# Editing a minibinder against a Nitrospirales response regulator

The binder covered a patch of helices and loops on a two-component system response regulator from Nitrospirales. The patch had a hydrophobic middle, bordered by charged residues and exposed backbone, and the 91-residue binder lay across it with its second and third helices.

Target sequence: MNSNAENASESPSSGDSSDLPPPRILVVEDDAAAANVLSITLPKLGYVVAGTVSTGEAAIEHMKRERPDLAMMDIRLEGRMDGIKTAQIAQDQFDVPVVYMTAYTGTLAFQCVLGTDPRTQLSKPFTKRDIKAAIDLALSQAKLNNSNPPLAL

Starting binder: SYRERVERELERTVDRIVDEVERAAARGDMGDLKEVILRGLGEYFRLPSRLFPEDVPEELKREGEELYDRFSRRLARLLLRIIRRARRRAQ

Predicted complex (target, then binder):
Amino acid sequence: MNSNAENASESPSSGDSSDLPPPRILVVEDDAAAANVLSITLPKLGYVVAGTVSTGEAAIEHMKRERPDLAMMDIRLEGRMDGIKTAQIAQDQFDVPVVYMTAYTGTLAFQCVLGTDPRTQLSKPFTKRDIKAAIDLALSQAKLNNSNPPLAL
Amino acid sequence: SYRERVERELERTVDRIVDEVERAAARGDMGDLKEVILRGLGEYFRLPSRLFPEDVPEELKREGEELYDRFSRRLARLLLRIIRRARRRAQ
Repeated sequence: MNSNAENASESPSSGDSSDLPPPRILVVEDDAAAANVLSITLPKLGYVVAGTVSTGEAAIEHMKRERPDLAMMDIRLEGRMDGIKTAQIAQDQFDVPVVYMTAYTGTLAFQCVLGTDPRTQLSKPFTKRDIKAAIDLALSQAKLNNSNPPLAL
Repeated sequence: SYRERVERELERTVDRIVDEVERAAARGDMGDLKEVILRGLGEYFRLPSRLFPEDVPEELKREGEELYDRFSRRLARLLLRIIRRARRRAQ
């Protein structure tokens, strides 16, 4: 029994998609179940979870230690530091773009006030495709906005 | 009624935010105006936690959410008008 040698001249797995490190995403969400779902989902989409925190103060402390590439932010975060203030600090002091998450579609009315692209805002429930599209767009816009401040106020 | 209480709370909150933002705009400091607007929005975005607790029947919750959406659009229009006017004065 003799089998011919296979033509093994190459493998598609040698394609290099790792020229850049995967984006590191900080999840700021006080609902533990939602945070856990994101922690499982984000790596499957090609991102690294930089951390999950449940308060604005914890998010800022994380950014002081290690700047993430992007923060996913619950817009109605409870506590002394709400999600809007936390996002302002992230963008202004750490140059970290933000993707807002909301359970209420009414909050989309404020896109012009916040200076946000509605495509980078997520209304619960959102799909894996929605998450990837929003994060990728927000990261791309952050590169372009380095010469144009993100909030036009 | 529940709908009336939700509407009253939304009206009160929107009126207070707009009044605070108008006063900040009158002071002429665009950085201060930005801070006042963002603080007001943080408060506004937290309202659903108080207005729509989990024990509210679904039919009433839908009515409250419709009100929230309506007041959201009203607040956004008022804030944009104030911002645009303040920017014209600063130019």

All structures and binding outcomes here were computed, not measured. Each trial edited the template, meaning the best binder so far, and was compared with it.

## Trial 1: E35A/Y44R/I83R

Binder E35 formed a salt bridge with target K85 and a hydrogen bond with Q88, while binder Y44 and I83 rested on target F110 and L153, respectively. The variant was predicted to bind far less tightly and was dropped.

No reliable bound structure emerged. Losing a salt bridge and putting charges against hydrophobic residues could both have hurt, but no edit could be singled out.

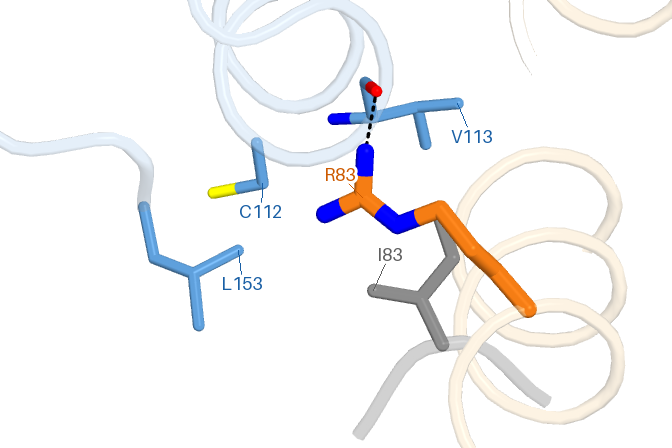
I83R near target C112, V113 and L153, with the old side chain gray, the new one orange and target residues blue. These views use one predicted model apiece and draw its polar contacts as dashes; only those that persist from model to model count as bonds in the text.

## Trial 2: L80M

Binder L80, in helix 3, lay against target C112 and V113. With methionine there, the binder was predicted to be a tighter partner, and L80M entered the template.

M80 touched the same residues. Its longer, flexible, unbranched side chain may have fitted them more closely, though the contacts alone did not explain the gain.

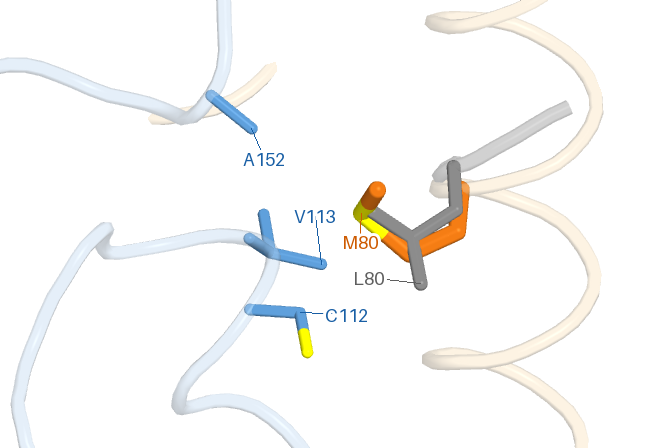
L80M beside target C112, V113 and A152.

## Trial 3: A76Y

Binder A76, in helix 3, sat against target A109 and F110. With tyrosine, the modelled complex was much less stable, so alanine stayed.

Y76 kept both neighbours, but binder K34 and E35 lost their salt bridges, and binder L41 shifted from target L114 to V113. The ring was probably too large for the gap and displaced helix 2.

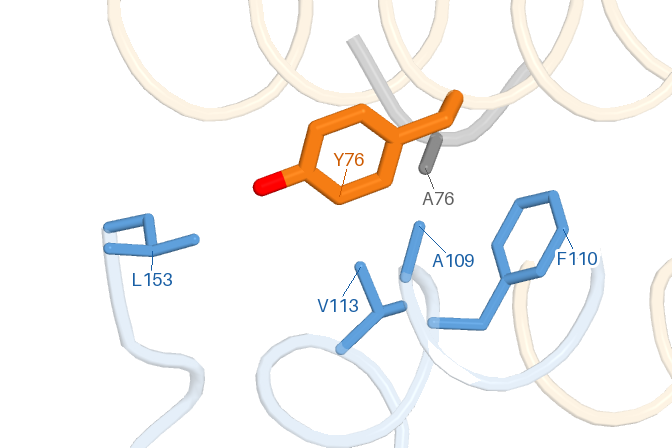
A76Y among target A109, F110, V113 and L153.

## Trial 4: S72A

Binder S72, in helix 3, touched target G106 and F110. The edit was predicted to be roughly neutral for binding and was not kept.

A72 also reached target T107, and binder R73 met target A109. Elsewhere, binder E35, S49 and F52 lost their contacts with target K85, E78 and Y104, respectively. The serine hydroxyl appeared dispensable.

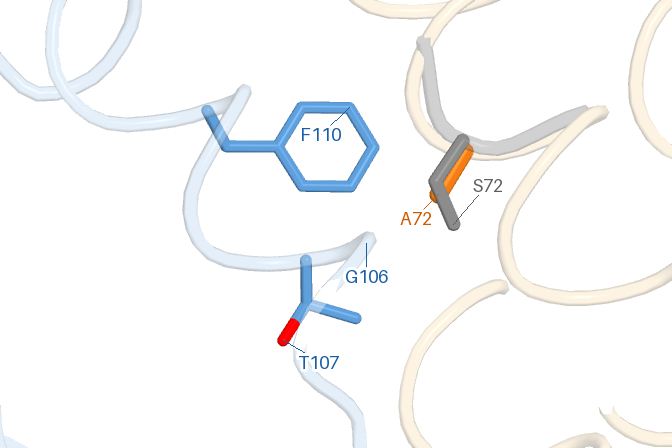
S72A beside target G106, T107 and F110.

## Trial 5: L41A/R46E/Y68D

Binder L41 contacted target F110 and L114, and binder Y68 leaned on target Y104. Binder R46 hydrogen-bonded to the backbone of target L77 and G79 and lay against D82. Predicted binding fell sharply, and the template stood.

The variant could not be placed with confidence. Glutamate cannot donate arginine's hydrogen bonds and might repel target D82, while the other edits removed hydrophobic surface. Any of these could have contributed.

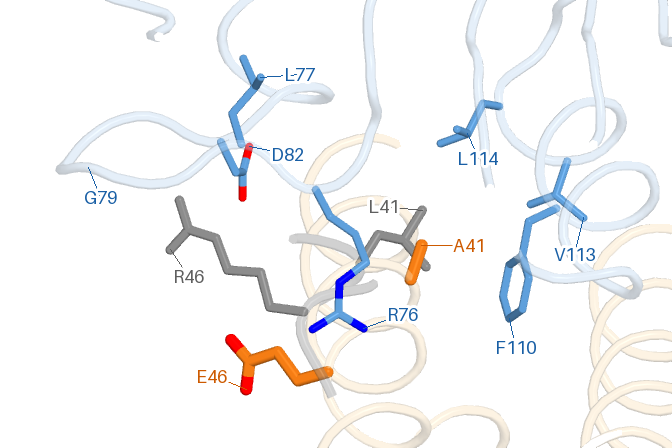
R46E and L41A with target R76, L77, G79, D82, F110, V113 and L114.

## Trial 6: L38I

Binder L38, in helix 2, lay on target I84 and Q88. Isoleucine left the binder an essentially unchanged partner in the predictions and was not adopted here.

I38 kept those contacts and added target K85. The site seemed to accept either branching pattern in a hydrophobic side chain of this size.

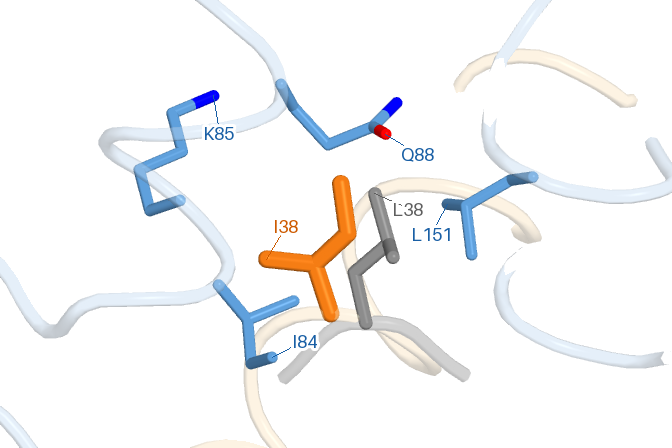
L38I near target I84, K85, Q88 and L151.

## Trial 7: L38I/D69N/F71R

Binder L38 again started on target I84 and Q88. Binder D69 hydrogen-bonded to target T105 and the G106 backbone, while binder F71 had no lasting target contact. The computed complex was more stable, and all three edits were carried forward.

I38 again added target K85. N69 kept the G106 backbone bond and touched target Y104, while R71 stayed clear of the target. Since L38I alone had been neutral, the gain probably involved the other edits. A neutral amide may suit exposed backbone better than a carboxylate, but D69N was not isolated.

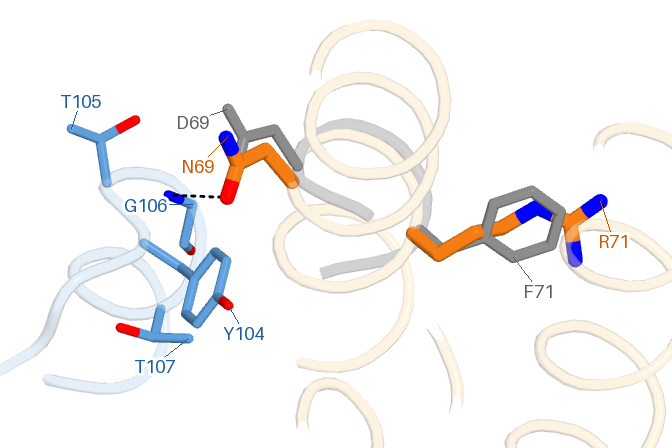
D69N and F71R, with target Y104, T105, G106 and T107.

## Trial 8: S49D/S72A/R73I

Binder S49 hydrogen-bonded to target R76 and E78, binder S72 touched target G106 and F110, and binder R73 lay on target A109. The set was about neutral for predicted binding and was left out.

D49 formed a salt bridge with target R76, A72 added T107, and I73 kept A109. Binder R46 lost its contact with target D82. The gains and losses may have cancelled.

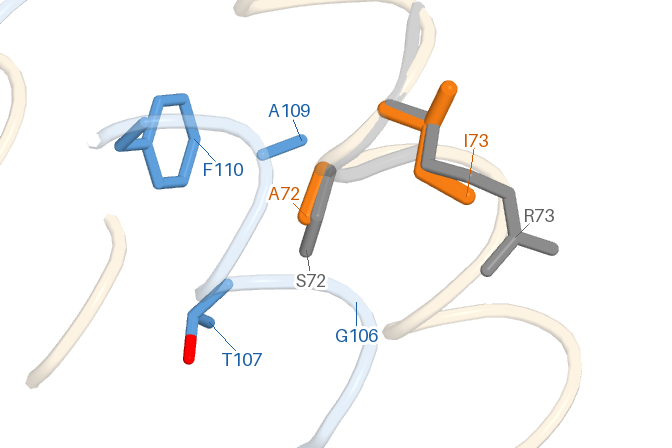
S72A and R73I beside target G106, T107, A109 and F110.

## Trial 9: F45V

Binder F45, in helix 2, sat among target I75, I84, T107 and F110. The valine variant was predicted to bind more tightly and became the template.

V45 kept all but T107, which binder S72 picked up, and binder L41 gained target V113. Phenylalanine may have overfilled the site, with the smaller hydrophobic residue letting both helices settle closer.

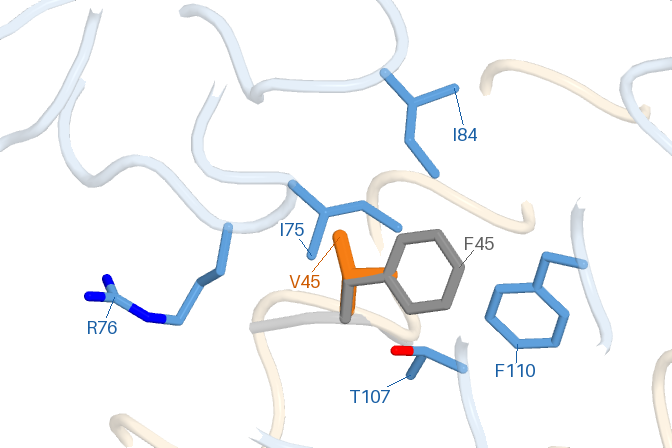
F45V among target I75, R76, I84, T107 and F110.

## Trial 10: P48M

Binder P48, late in helix 2, rested on target Y104. Methionine made the binder a looser predicted partner, so proline stayed.

M48 still touched Y104, and binder R46 gained a salt bridge with target D82. However, R46 lost its bond to the target L77 backbone, and binder V45 moved from target I84 and F110 toward R76. Proline's compact, rigid ring probably helped position this stretch.

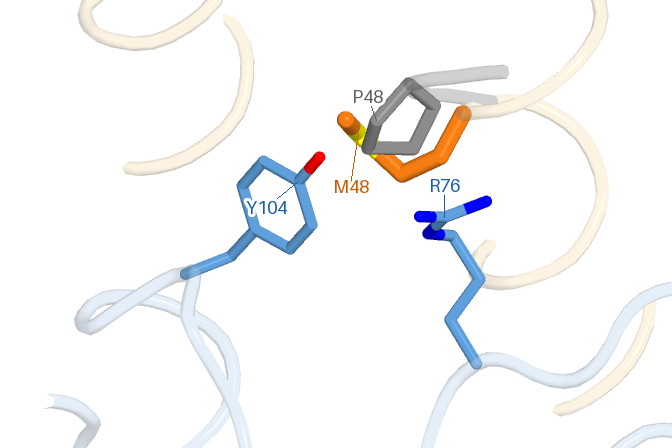
P48M near target R76 and Y104.

## Trial 11: S49T

Binder S49, in helix 2, hydrogen-bonded to target E78. With threonine, the complex was computed to be about as stable as before, and the template was unchanged.

T49 kept that bond, pressed against E78 and added a bond to target R76. Such bonds probably earned little at a polar rim where water competes for them.

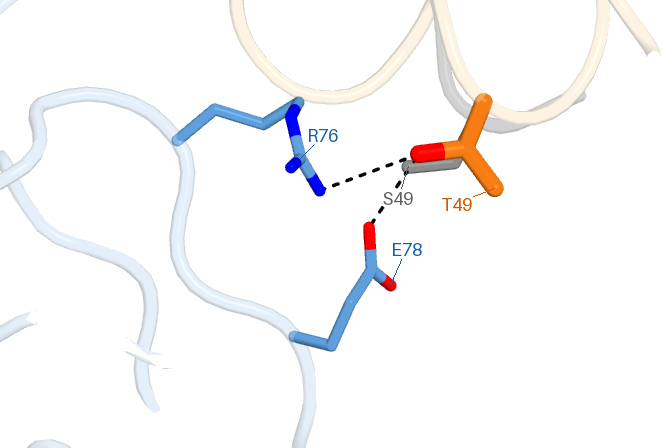
S49T beside target R76 and E78.

## Trial 12: K34L/G42K/M80I

Binder K34 formed a salt bridge with target D92, binder G42 only grazed target D82 and I84, and binder M80 lay on target C112 and V113. The combination was predicted to be strongly unfavorable for binding and was discarded.

No dependable binding mode was found. The lost charge pair, crowding by lysine where glycine had been, and a stiffer residue at 80 were all possible causes.

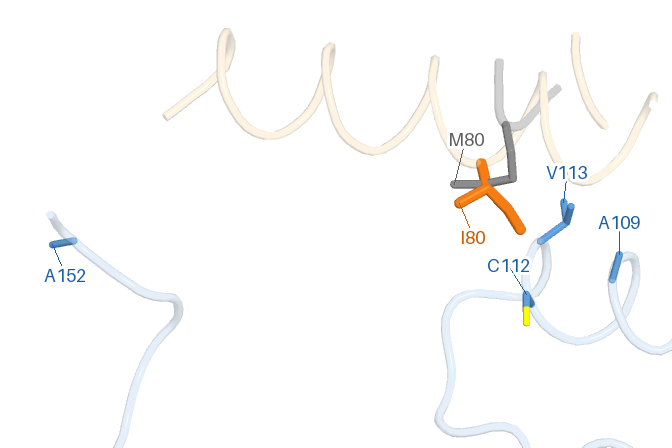
M80I near target A109, C112, V113 and A152.

## Trial 13: S49D

This edit replaced binder S49, the hydrogen-bond partner of target E78, on its own. The variant was expected to bind about as tightly as the template and was not retained.

D49 swapped the E78 bond for a salt bridge with target R76. With opposite charges nearby, attraction to one may have been offset by repulsion from the other.

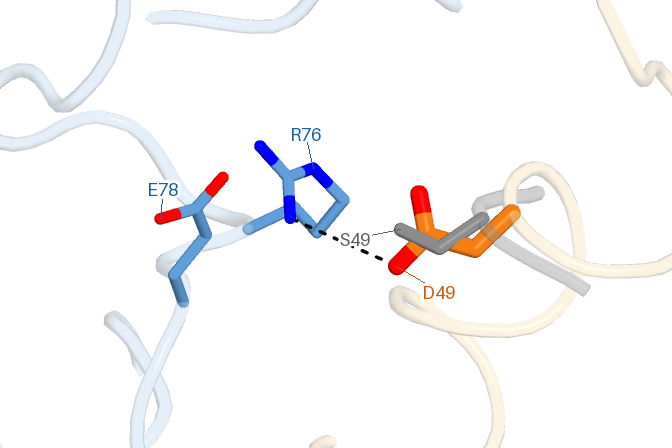
S49D with target R76 and E78.

## Trial 14: I37L

Binder I37, in helix 2, only brushed target V113. With leucine, the binder was predicted to be much the same partner, so isoleucine remained.

L37 lay against target V113 and L153, and binder M30 also reached L153. That residue ends the target chain and may be too mobile to reward extra packing.

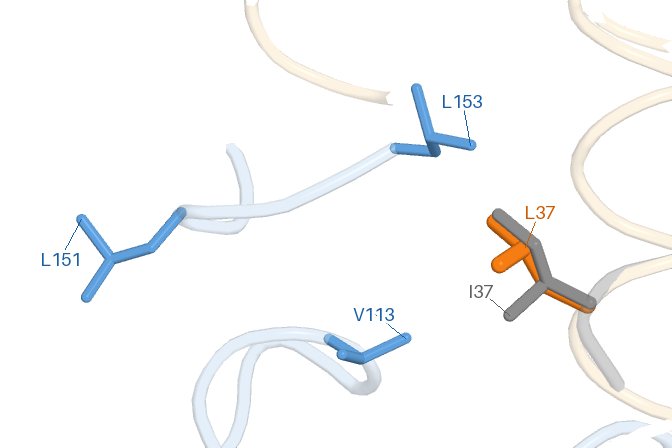
I37L near target V113, L151 and L153.

## Trial 15: Y68D/N69D/L75V

Binder Y68 touched target Y104 and T107, and binder L75 touched target F110. Binder N69 lay against target Y104 and G106 and bonded to the T105 and G106 backbone. The predicted complex was far less stable, and the edits were dropped.

Its arrangement was too uncertain to assign contacts. Adjacent carboxylates and reduced cover for target Y104 and F110 were plausible problems. Y68D had also featured in trial 5, but never alone.

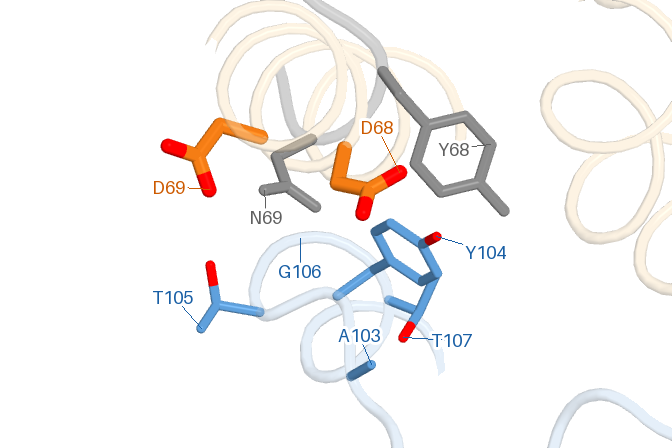
N69D and Y68D, laid onto the earlier design's pose, with target A103, Y104, T105, G106 and T107.

## Trial 16: L41W

Binder L41, in helix 2, contacted target F110, V113 and L114. Tryptophan was computed to be highly unfavorable for binding, so leucine stayed.

W41 lost V113 but reached target I75, I84 and Q111, and helix 3 gained contacts with target G106 and F110. Meanwhile, binder V45 lost target F110, and binder R46 lost its bonds to the target L77 and M81 backbone. The bulky ring likely pushed these neighbours out of place.

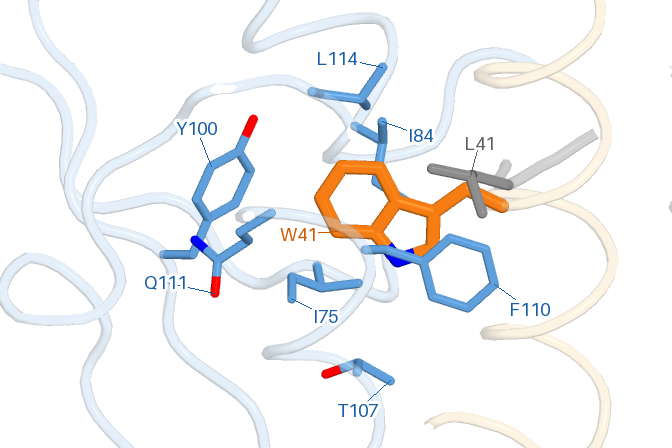
L41W among target I75, I84, Y100, T107, F110, Q111 and L114.

## Trial 17: R87H

Binder R87, late in helix 3, made only glancing contact with target A152 and L153. The histidine variant had about the same predicted affinity and was not kept.

H87 bonded to the A152 backbone and rested on L153. As with I37L, added contact with the target's tail seemed to count for little.

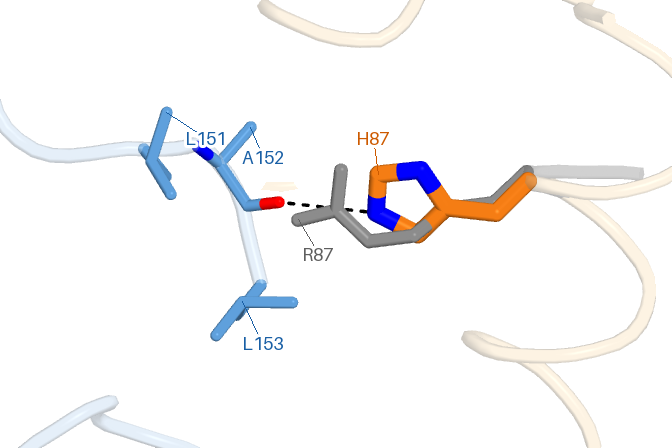
R87H near target L151, A152 and L153.

## Trial 18: S72A

In this template, binder S72 touched target G106, T107 and F110. Alanine again left predicted binding about unchanged, and serine stayed.

A72 kept the same neighbours, although binder R46 lost its bond to the target M81 backbone and binder S49 its bond to target E78. Either small side chain appeared to fit.

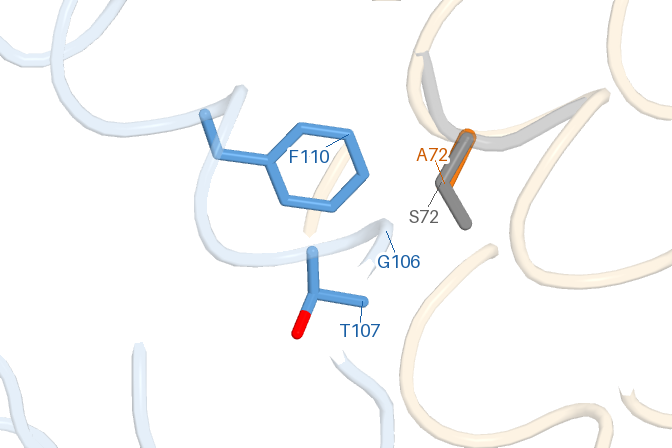
S72A against target G106, T107 and F110.

## The resulting design

The best design carried L38I/F45V/D69N/F71R/L80M. It was predicted to bind far better than the starting binder, with a confidently modelled interface.

Final binder: SYRERVERELERTVDRIVDEVERAAARGDMGDLKEVIIRGLGEYVRLPSRLFPEDVPEELKREGEELYNRRSRRLARLLMRIIRRARRRAQ

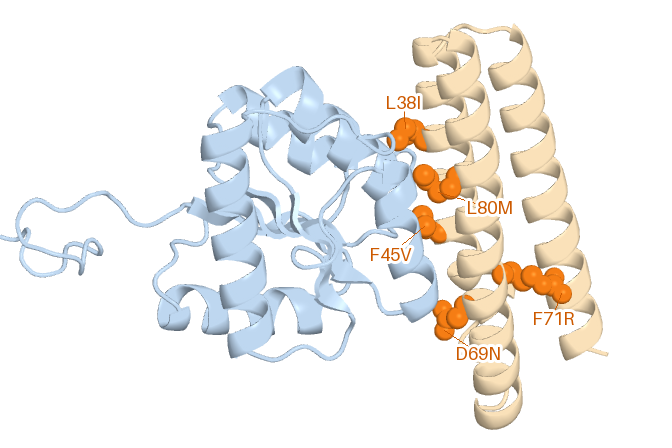
The whole final complex, with the target pale blue, the binder pale orange and side chains that differ from the start as orange spheres.

## What this target wants from a binder

The predictions favored close-fitting hydrophobic side chains over target I75, I84, F110, C112, V113 and L114. On the binder, that meant leucine or isoleucine at 38, leucine at 41, valine at 45, alanine at 76 and methionine at 80, supported by Y44, L75 and L79. Position 72 took either serine or alanine.

Around that core, the favored design covered target Y104 with binder P48, F52 and Y68, and bonded to exposed target backbone through R46 and N69. Binder K34 and E35 paired with target D92 and K85. Apart from P48, these residues were changed only in combinations or not at all, so their individual worth remained uncertain.

The predictions argued against large rings at binder positions 41 and 76, methionine at 48, and combinations that stripped several established contacts at once. Extra contacts from position 49 or to the target's tail brought no clear predicted gain.